The target is an (S)-ureidoglycine aminohydrolase cupin domain-containing protein from Pseudomonadota.

Target sequence: MTIQKFADVTTAELPSLDLPGIDALMKDFATQGTSGAPITFGMFRMSSGEPLAYDYEFDEYKLVLEGEIDVKDESGTTTTFTTGDVIQFAKGDKVVFSSASTGLAFYVAQR

Starting nanobody, numbered sequentially along the chain: QVQLVESGGGLAKPGGSLRLSCVATGTIIRIMTSGWYRQAPGKDRELVAEIDFAGSIIYADSVKGRFTISRDDAKNAVYLQMSDLKSEDTAVYYCNIDAFVRENNLYKLQGYWGQGTRVTVSS

Folding the sequences together gives this model.
């Protein structure tokens, strides 16, 4: 008996990461499986401003729900993800997040 | 590097109080989530209380009304005030913090665990 509803996640207010010059909002909503292989889901919004250079310590998928999120990989290639696109990240990936406007994504991460 | 220093455990009698402290040392950009877990002998580790940077708090049902989590952002500290202690509160208590750090000009969300502080509640 473990079915739970998390209502209105896509419209929830998200707190700012409060990183210098970077307009990024994020909230983890829930984690399950904490005794072994945990998974966490949450919401992330990247908006225009300074890019967010990030080092993944865990595997993650992001599903873009609105707008656009740009991801630059270590090769220097930037890919733009828009509504309906899924982004795969693996532990060890080093990426740079940006957006020309704003983009909202749901994520599930192994952490 | 970041390390968590826990203190405040010890021996208490039923109905007594203890205050646990956890201070993160090292360079942290921002604590995202902090909390307390406990593990009694022969049992799985369980969440006791958690507070996020926006002030949202979760308590295990078994401690609601008796324990209070709080934080001091200036000190990178999280506290657990334990009141009305019961024998079933006997456990090793662990501080857990998820925080943004910066390494090699990259941001990283990293989890940290303390080494644990023992709480014993007995007559």
């Amino acid at each position: 008996m473990t079915i739970q509803k998390f209502a209105d996640v896509t419209t929830a207010e998200l707190p700012s990461l409060d990183l210098p010059g970077i307009d990024a909002l994020m909230k983890d909503f829930a984690t399950q499986g904490t005794s072994g292989a945990p998974i966490t889901f949450g919401m992330f919004r990247m908006s225009s401003g300074e890019p967010l250079a990030y080092d993944y310590e865990f595997d993650e998928y992001k599903l873009v729900l609105e707008g656009e999120i740009d991801v630059k990989d270590e090769s220097g290639t930037t890919t733009t993800f828009t509504t309906g696109d899924v982004i795969q990240f693996a532990k060890g990936d080093k990426v740079v997040f940006s957006s020309a406007s704003t983009g909202l994504a749901f994520y599930v991460a192994q952490r | 590097q970041v390390q968590l220093v826990e203190s405040g455990g010890g021996l208490a009698k039923p109905g007594g109080s203890l205050r646990l402290s956890c201070v993160a040392t090292g360079t942290i950009i921002r604590i995202m989530t902090s909390g307390w877990y406990r593990q009694a002998p022969g049992k799985d580790r369980e969440l006791v209380a958690e507070i996020d940077f926006a002030g949202s708090i979760i308590y295990a049902d078994s401690v609601k009304g008796r324990f209070t989590i709080s934080r001091d952002d200036a000190k990178n500290a999280v506290y657990l005030q334990m009141s009305d202690l019961k024998s079933e509160d006997t456990a090793v208590y662990y501080c857990n913090i998820d925080a943004f750090v910066r390494e090699n000009n990259l941001y990283k969300l990293q989890g940290y665990w303390g080494q644990g502080t023992r709480v014993t509640v007995s007559s």

All structures and binding changes here are computed predictions, not laboratory measurements.

## Design 1: Ile57Thr and Tyr107Ile

With Ile57Thr in CDR2 and Tyr107Ile in CDR3, the nanobody is far less likely to bind than the starting reference, by the model. Neither residue at position 57 makes a lasting contact. Tyr107 lies against target Leu19, Ile22 and Leu52 and pairs its backbone with target Ala53 and Asp55. Isoleucine trades Ile22 for Tyr54 and loses the Ala53 hydrogen bond. The pose shifts, breaking the salt bridge from binder Asp52 to target Lys27.

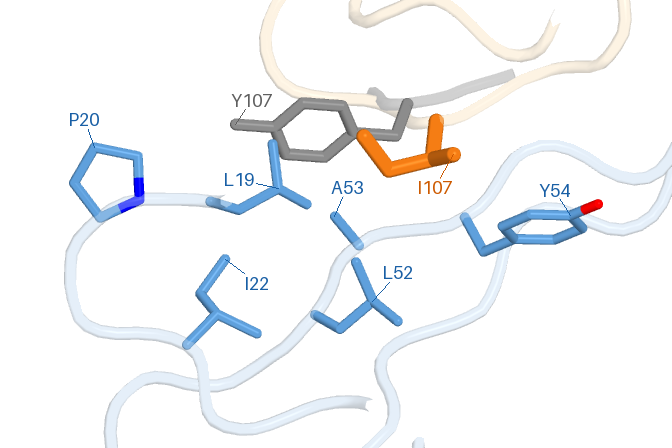
Tyr107Ile near target Leu19, Ile22, Leu52, Ala53 and Tyr54, with the old side chain gray, the new one orange and target residues blue. In every panel, a dashed line is a polar contact in that particular model; the discussion ignores those that don't recur across predictions.

## Design 2: Arg30Gly

Arg30Gly in CDR1 is predicted to be severely damaging. The arginine rests on target Asp18 and forms a salt bridge with it, whereas the glycine variant cannot be placed reliably on the target. Losing that charge pair probably removes an anchor, though glycine may also loosen the loop.

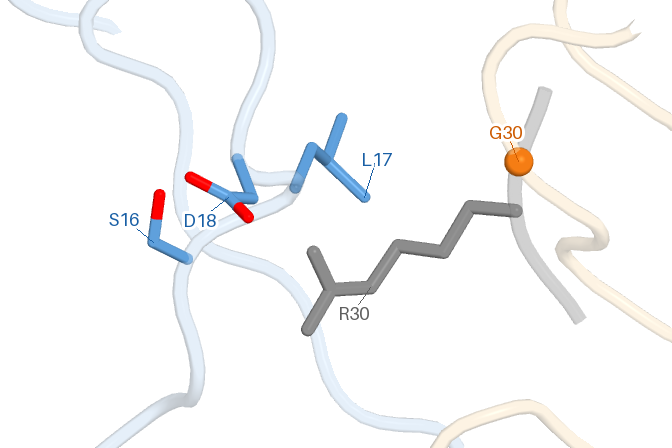
Arg30Gly beside target Ser16, Leu17 and Asp18.

## Design 3: Leu106Lys and Tyr107Arg

The CDR3 pair Leu106Lys and Tyr107Arg is computed to be highly unfavorable, and no dependable complex emerges. In the reference, Leu106 touches target Ala53, Asp55 and Lys94, while Tyr107 covers an aliphatic patch. Positive charges plausibly suit neither site, but their effects cannot be separated.

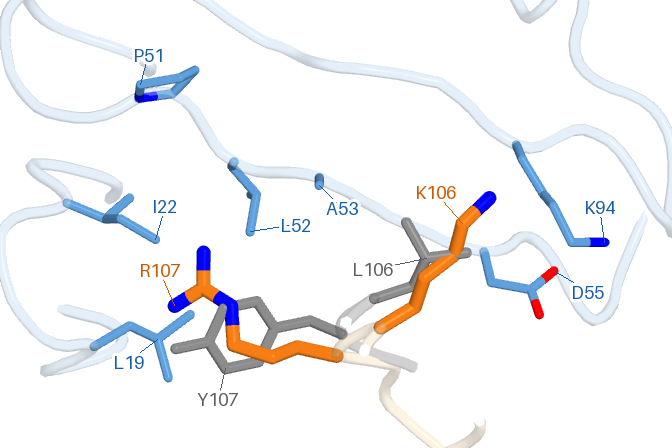
Tyr107Arg and Leu106Lys laid onto the earlier pose, near target Leu19, Ile22, Leu52, Ala53, Asp55 and Lys94.

## Design 4: Met32Leu

Met32Leu in CDR1 is expected to hurt. Leucine keeps methionine's contact with target Leu17 and adds target Met26, but the nanobody shifts. Binder Asp52 loses target Lys27, binder Phe100 leaves target Tyr54 for Leu19, and binder Glu50 approaches the like-charged target Asp28. These wider changes may outweigh the local gain.

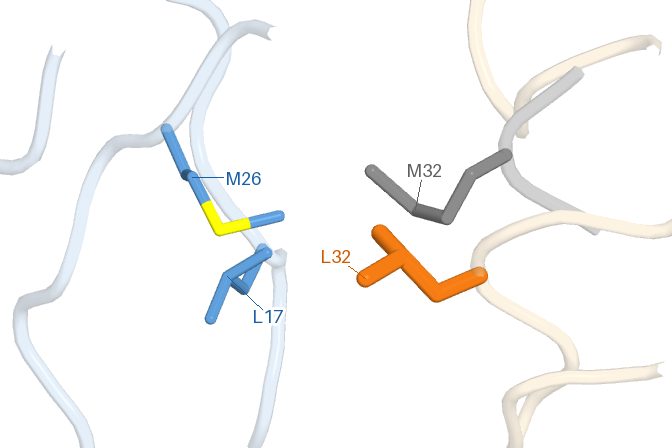
Met32Leu with target Leu17 and Met26.

## Design 5: Lys108Phe and Leu109Arg

Lys108Phe with Leu109Arg in CDR3 makes binding less likely, by the model. Phenylalanine still touches target Asp55 but cannot replace lysine's salt bridges to Asp55 and Glu57. Arg109 pairs with target Asp28 and meets Tyr54 and Phe58, yet sits near target Arg111, which leucine had contacted without repulsion. The binder Asp52 salt bridge also goes. Either substitution could account for the cost.

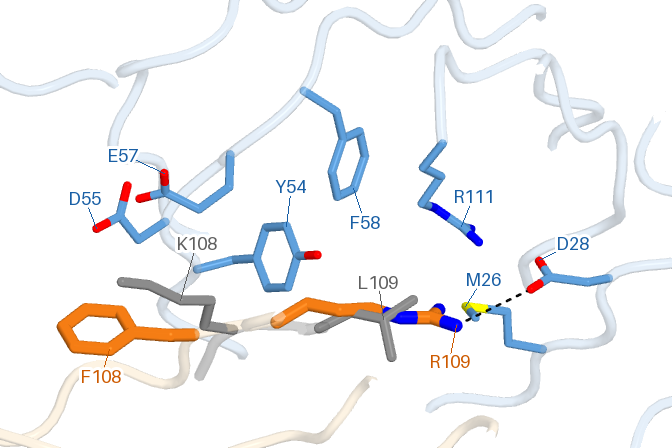
Leu109Arg and Lys108Phe among target Asp28, Tyr54, Asp55, Glu57, Phe58 and Arg111.

## Design 6: Ile57Thr and Gln110Thr

Ile57Thr with Gln110Thr in CDR3 is predicted to be tolerated, with no real change, so the reference stays. Thr110 hydrogen-bonds to target Glu57, which glutamine only grazes, and binder position 57 remains uninvolved. The harmlessness of Thr57 here suggests that Tyr107Ile was the liability in design 1.

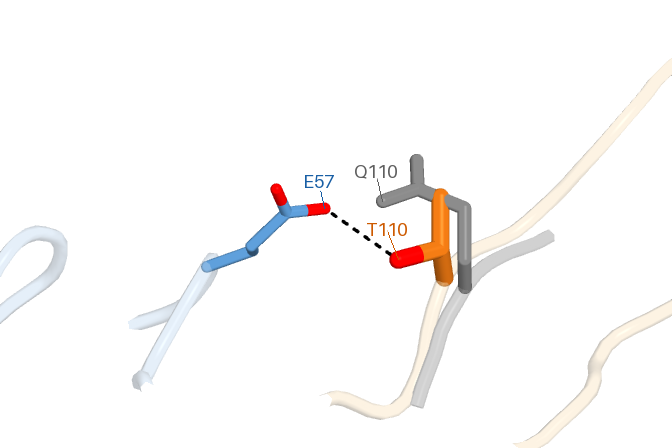
Gln110Thr next to target Glu57.

## Design 7: Asp52Glu and Tyr107Glu

Asp52Glu in CDR2 and Tyr107Glu together are expected to hurt badly, and the model finds no convincing placement. The first lengthens the side chain that pairs with target Lys27. The second brings a carboxylate to target Leu19, Ile22 and Leu52. Burying that charge seems the likelier problem, although it is not tested alone.

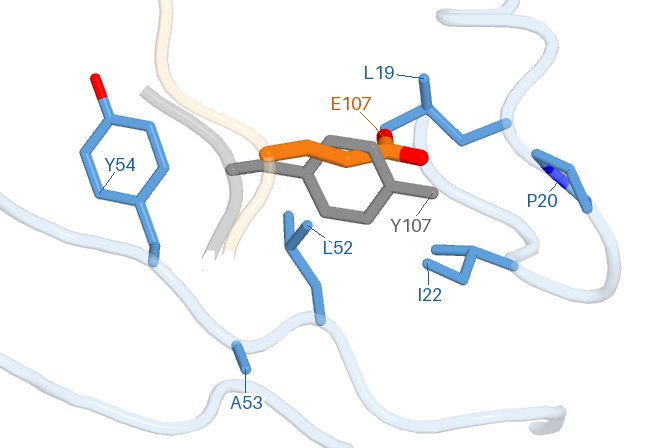
Tyr107Glu laid onto the earlier pose, near target Leu19, Ile22, Leu52 and Ala53.

## Design 8: Asp98Arg and Lys108Arg

Asp98Arg and Lys108Arg, both in CDR3, are computed to be favorable, and this design becomes the reference. Asp98 has no stable partner, whereas Arg98 reaches the backbone of target Asp55 and forms a salt bridge with target Glu57. Arg108 gives up Glu57, keeps the Asp55 salt bridge and adds contact with target Ala53. More positive charge plausibly suits this acidic stretch.

The pose also changes. Binder Leu109 now pairs its backbone with target Ala53 and Asp55, and Tyr107 lies on target Pro20 and Ile22. Binder Phe100 leaves target Tyr54 for Leu19 and Leu52, and the salt bridge from binder Asp52 is lost.

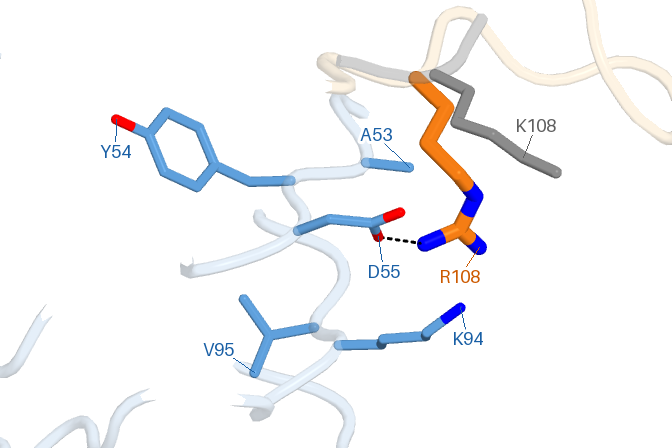
Lys108Arg near target Ala53, Tyr54 and Asp55, with the old binder laid onto the new pose.

## Design 9: Ile58Leu and Leu106Lys

Combining Ile58Leu in CDR2 with Leu106Lys is predicted to be very damaging. Leu58 retains target Thr31 and adds Thr34. Lys106 gives up leucine's contacts with target Pro51 and Ala53 and comes close to target Lys72, while binder Gln110 loses its hydrogen bond to target Asp55. Lost packing and repulsion at position 106 are the more plausible explanation.

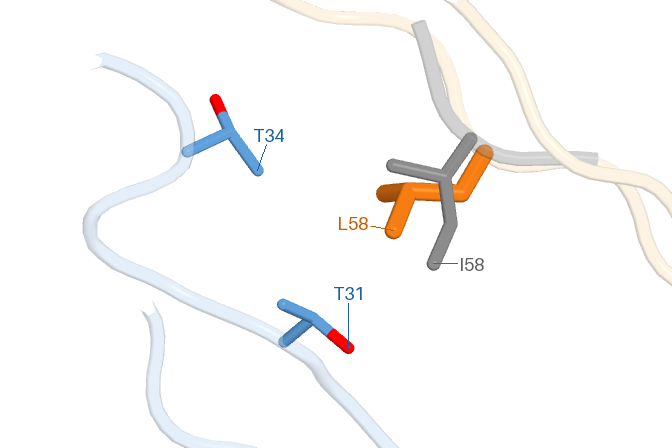
Ile58Leu beside target Thr31 and Thr34.

## Design 10: Leu109Phe

Leu109Phe leaves the nanobody much less likely to bind, by the model. Leucine rests on target Tyr54, with its backbone bonded to Ala53 and Asp55. Phenylalanine reaches further, to target Met26 and Arg111, but the pose moves and a backbone hydrogen bond to Tyr54 replaces that pairing. Binder Arg98 switches from target Glu57 to Asp28. The ring appears too bulky to preserve the backbone alignment.

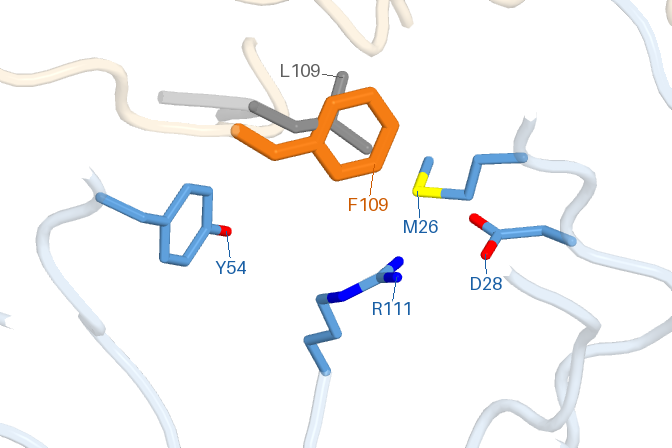
Leu109Phe among target Met26, Asp28, Tyr54 and Arg111, with the old binder laid onto the new pose.

## Design 11: Ala54Glu and Tyr107Ile

Ala54Glu in CDR2 with Tyr107Ile is predicted to be advantageous, and both are carried into the new reference. Where alanine only brushes target Pro15, glutamate lies against it and forms a salt bridge with target Lys27. Ile107 keeps tyrosine's contacts with target Pro20, Ile22 and the Ala53 backbone, and adds Leu19. The gain comes even though binder Arg98 leaves target Glu57 and nears Arg111. Isoleucine may suit position 107 better than in design 1 because the loop now sits differently.

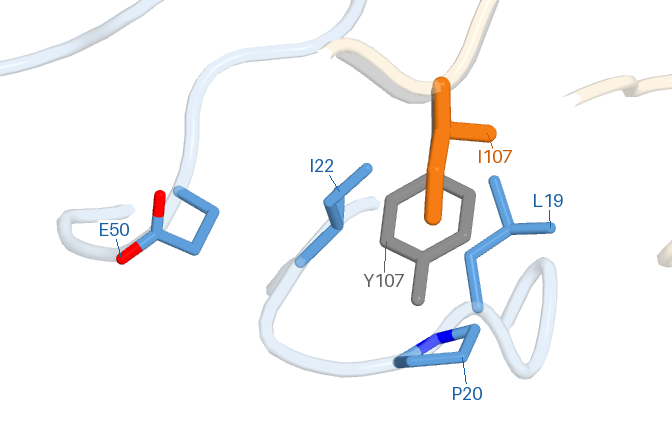
Tyr107Ile against target Leu19, Pro20 and Ile22.

## Design 12: Arg98Gln and Arg102Phe

The CDR3 substitutions Arg98Gln and Arg102Phe are computed to be unfavorable. Gln98 removes the like-charge approach to target Arg111 and hydrogen-bonds to target Glu57, while Phe102 loses arginine's faint contact with target Pro20. Binder Met32 parts from target Met26, and Phe100 replaces Phe53 against target Leu17. These contacts do not clearly explain the decline.

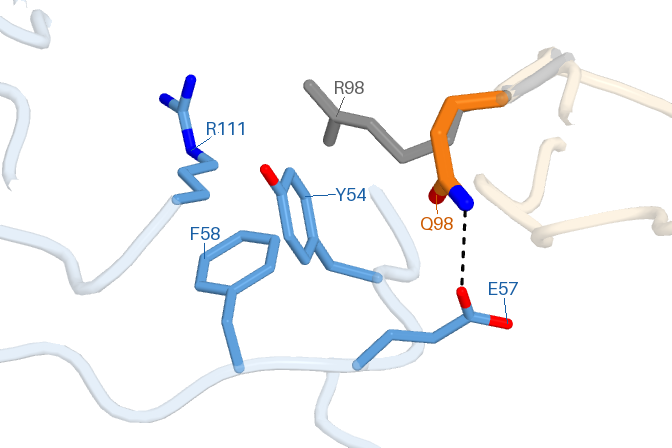
Arg98Gln near target Tyr54, Glu57, Phe58 and Arg111.

## Design 13: Met32Leu

On the current reference, Met32Leu is expected to help, and it is kept. Methionine touches target Leu17 and Met26. Leucine contacts only Met26, and binder Phe100 regains Leu17, perhaps because the shorter side chain leaves it room. The same substitution displaced the nanobody in design 4, so its value seems to depend on the surrounding pose.

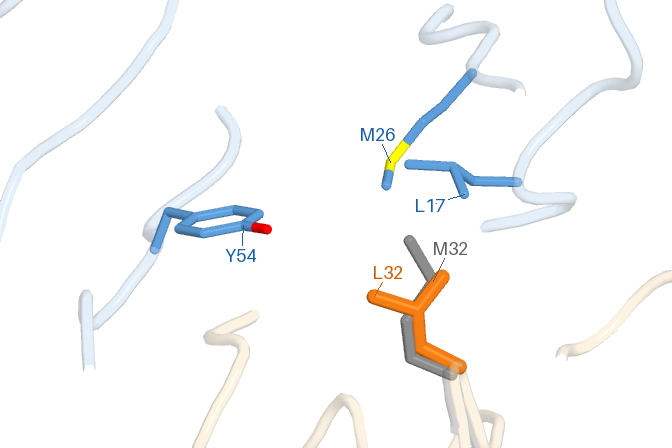
Met32Leu with target Leu17, Met26 and Tyr54.

## Design 14: Ile29Pro and Leu32Ile

Ile29Pro and Leu32Ile in CDR1 are expected to hurt considerably. Proline loses isoleucine's contact with target Pro20, and Ile32 leaves target Met26, only skimming Leu17. Binder Arg30, Ile107 and Gln110 also lose contacts. Proline's constrained backbone or isoleucine's branching close to the main chain could each distort the loop.

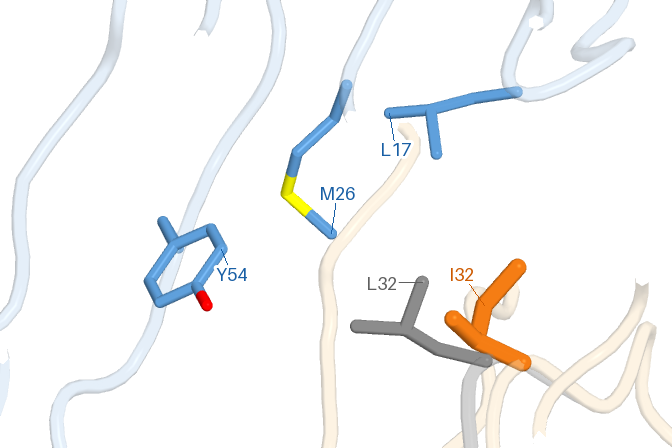
Leu32Ile near target Leu17, Met26 and Tyr54.

## Design 15: Glu54Ala and Asn105Gly

Glu54Ala with Asn105Gly in CDR3 is computed to be neutral, and neither is adopted. In this reference Glu54 rests on target Pro15 without a steady salt bridge, and alanine merely weakens that contact. Position 105 has no lasting partner either way. Glu54 thus looks dispensable, hinting that Ile107 mattered more in design 11.

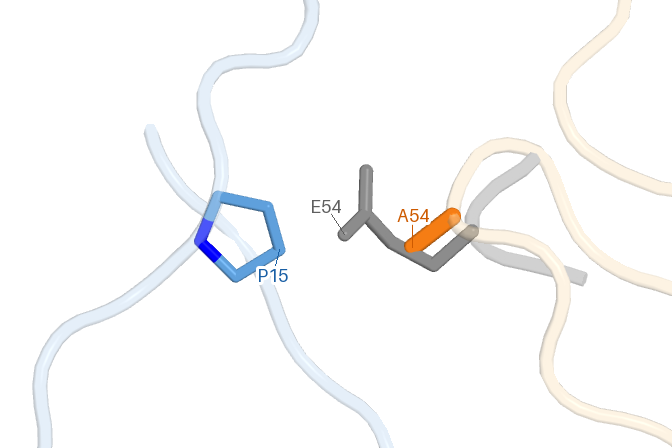
Glu54Ala beside target Pro15.

## Design 16: Arg30Ile and Leu106Asp

Binding is less likely with Arg30Ile and Leu106Asp, by the model. Arg30 lies along target Leu17 and Leu19, hydrogen-bonds to the Leu17 backbone and pairs with Asp18. Isoleucine offers only glancing contact with the leucines. Asp106 loses leucine's hold on target Ala53, so both substitutions may contribute.

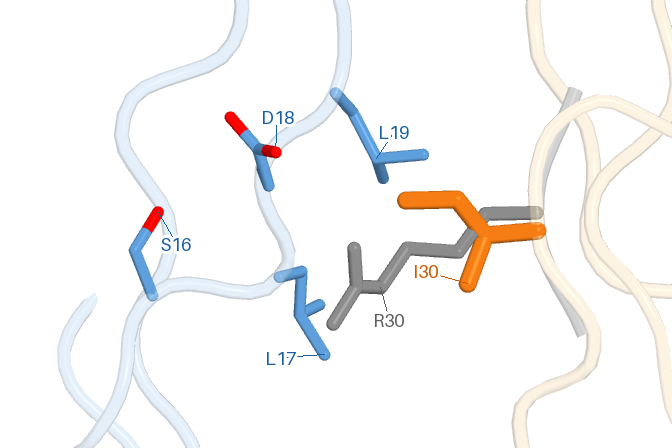
Arg30Ile along target Ser16, Leu17, Asp18 and Leu19.

## Design 17: Arg30Tyr and Leu32Ile

Arg30Tyr with Leu32Ile is predicted to be strongly damaging. Tyrosine preserves the hydrogen bond to the target Leu17 backbone and the Leu19 contact, but not the Asp18 salt bridge. Ile32 hardly reaches target Met26. Binder Phe53 and Glu54 both come off target Pro15, and a restored salt bridge from binder Arg98 to target Glu57 does not compensate. Ile32 is shared with design 14, making it a suspect alongside the lost arginine.

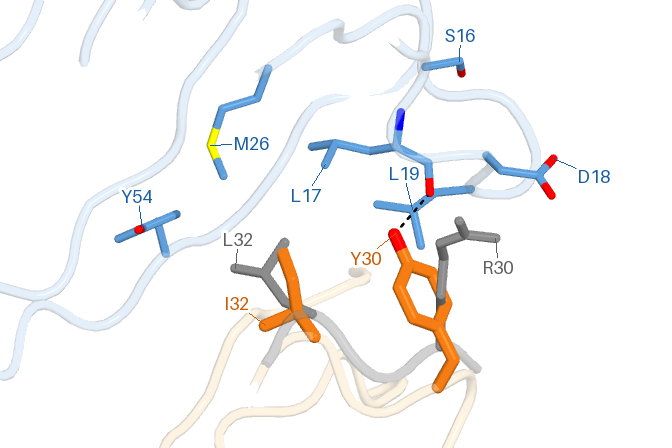
Arg30Tyr and Leu32Ile near target Leu17, Asp18, Leu19 and Met26.

## Design 18: Ile29Val and Phe100Met

Ile29Val with Phe100Met in CDR3 is computed to be unfavorable. The shorter valine only grazes target Leu19 and Pro20, where isoleucine sits firmly on Pro20. Met100 keeps target Leu19 and Leu52 but loses the ring's contact with Leu17. Both probably fill this hydrophobic surface less well.

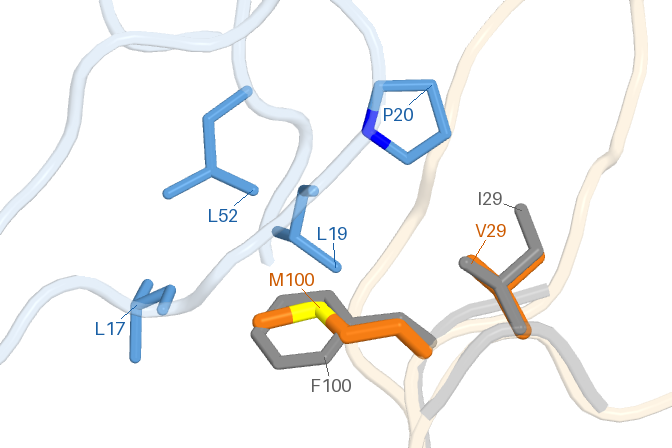
Phe100Met and Ile29Val with target Leu17, Leu19, Pro20 and Leu52.

## What the predictions favor

The best overall is design 13, carrying Met32Leu, Ala54Glu, Asp98Arg, Tyr107Ile and Lys108Arg. It is predicted to be far more likely to bind than the starting nanobody, with a confidently modelled interface.

Final sequence: QVQLVESGGGLAKPGGSLRLSCVATGTIIRILTSGWYRQAPGKDRELVAEIDFEGSIIYADSVKGRFTISRDDAKNAVYLQMSDLKSEDTAVYYCNIRAFVRENNLIRLQGYWGQGTRVTVSS

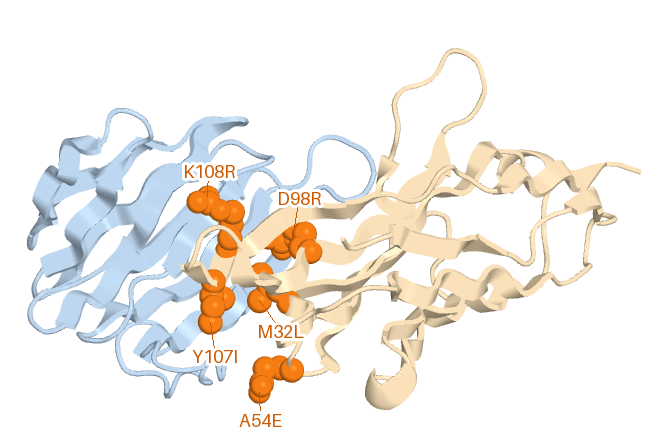
The final complex, with the target pale blue, the binder pale orange and side chains that differ from the start as orange spheres.

The predictions favor hydrophobic cover for the target loop from Pro15 to Ile22 and for nearby Met26 and Leu52. Binder Ile29, Phe53, Phe100 and Ile107 supply it, along with Leu32 on Met26, though the preferences at 32 and 107 appear only in the later pose. Position 30 favors arginine, which combines packing with a salt bridge to target Asp18.

Along the target strand from Ala53 to Asp55, the model favors backbone pairing through binder positions 107 and 109, with leucine at 106 and 109 and a positive side chain at 108 facing Asp55. Arg98 arrives with Arg108, but its own contribution is uncertain. Binder positions 54, 57, 105 and 110 tolerate the changes tried.

The predictions argue against removing Arg30 or putting phenylalanine at 109. On the evidence of paired substitutions only, they also disfavor charges at 106 or 107, isoleucine at 32, and smaller side chains at 29 and 100. Extra contacts that disturb the backbone pairing are not expected to help.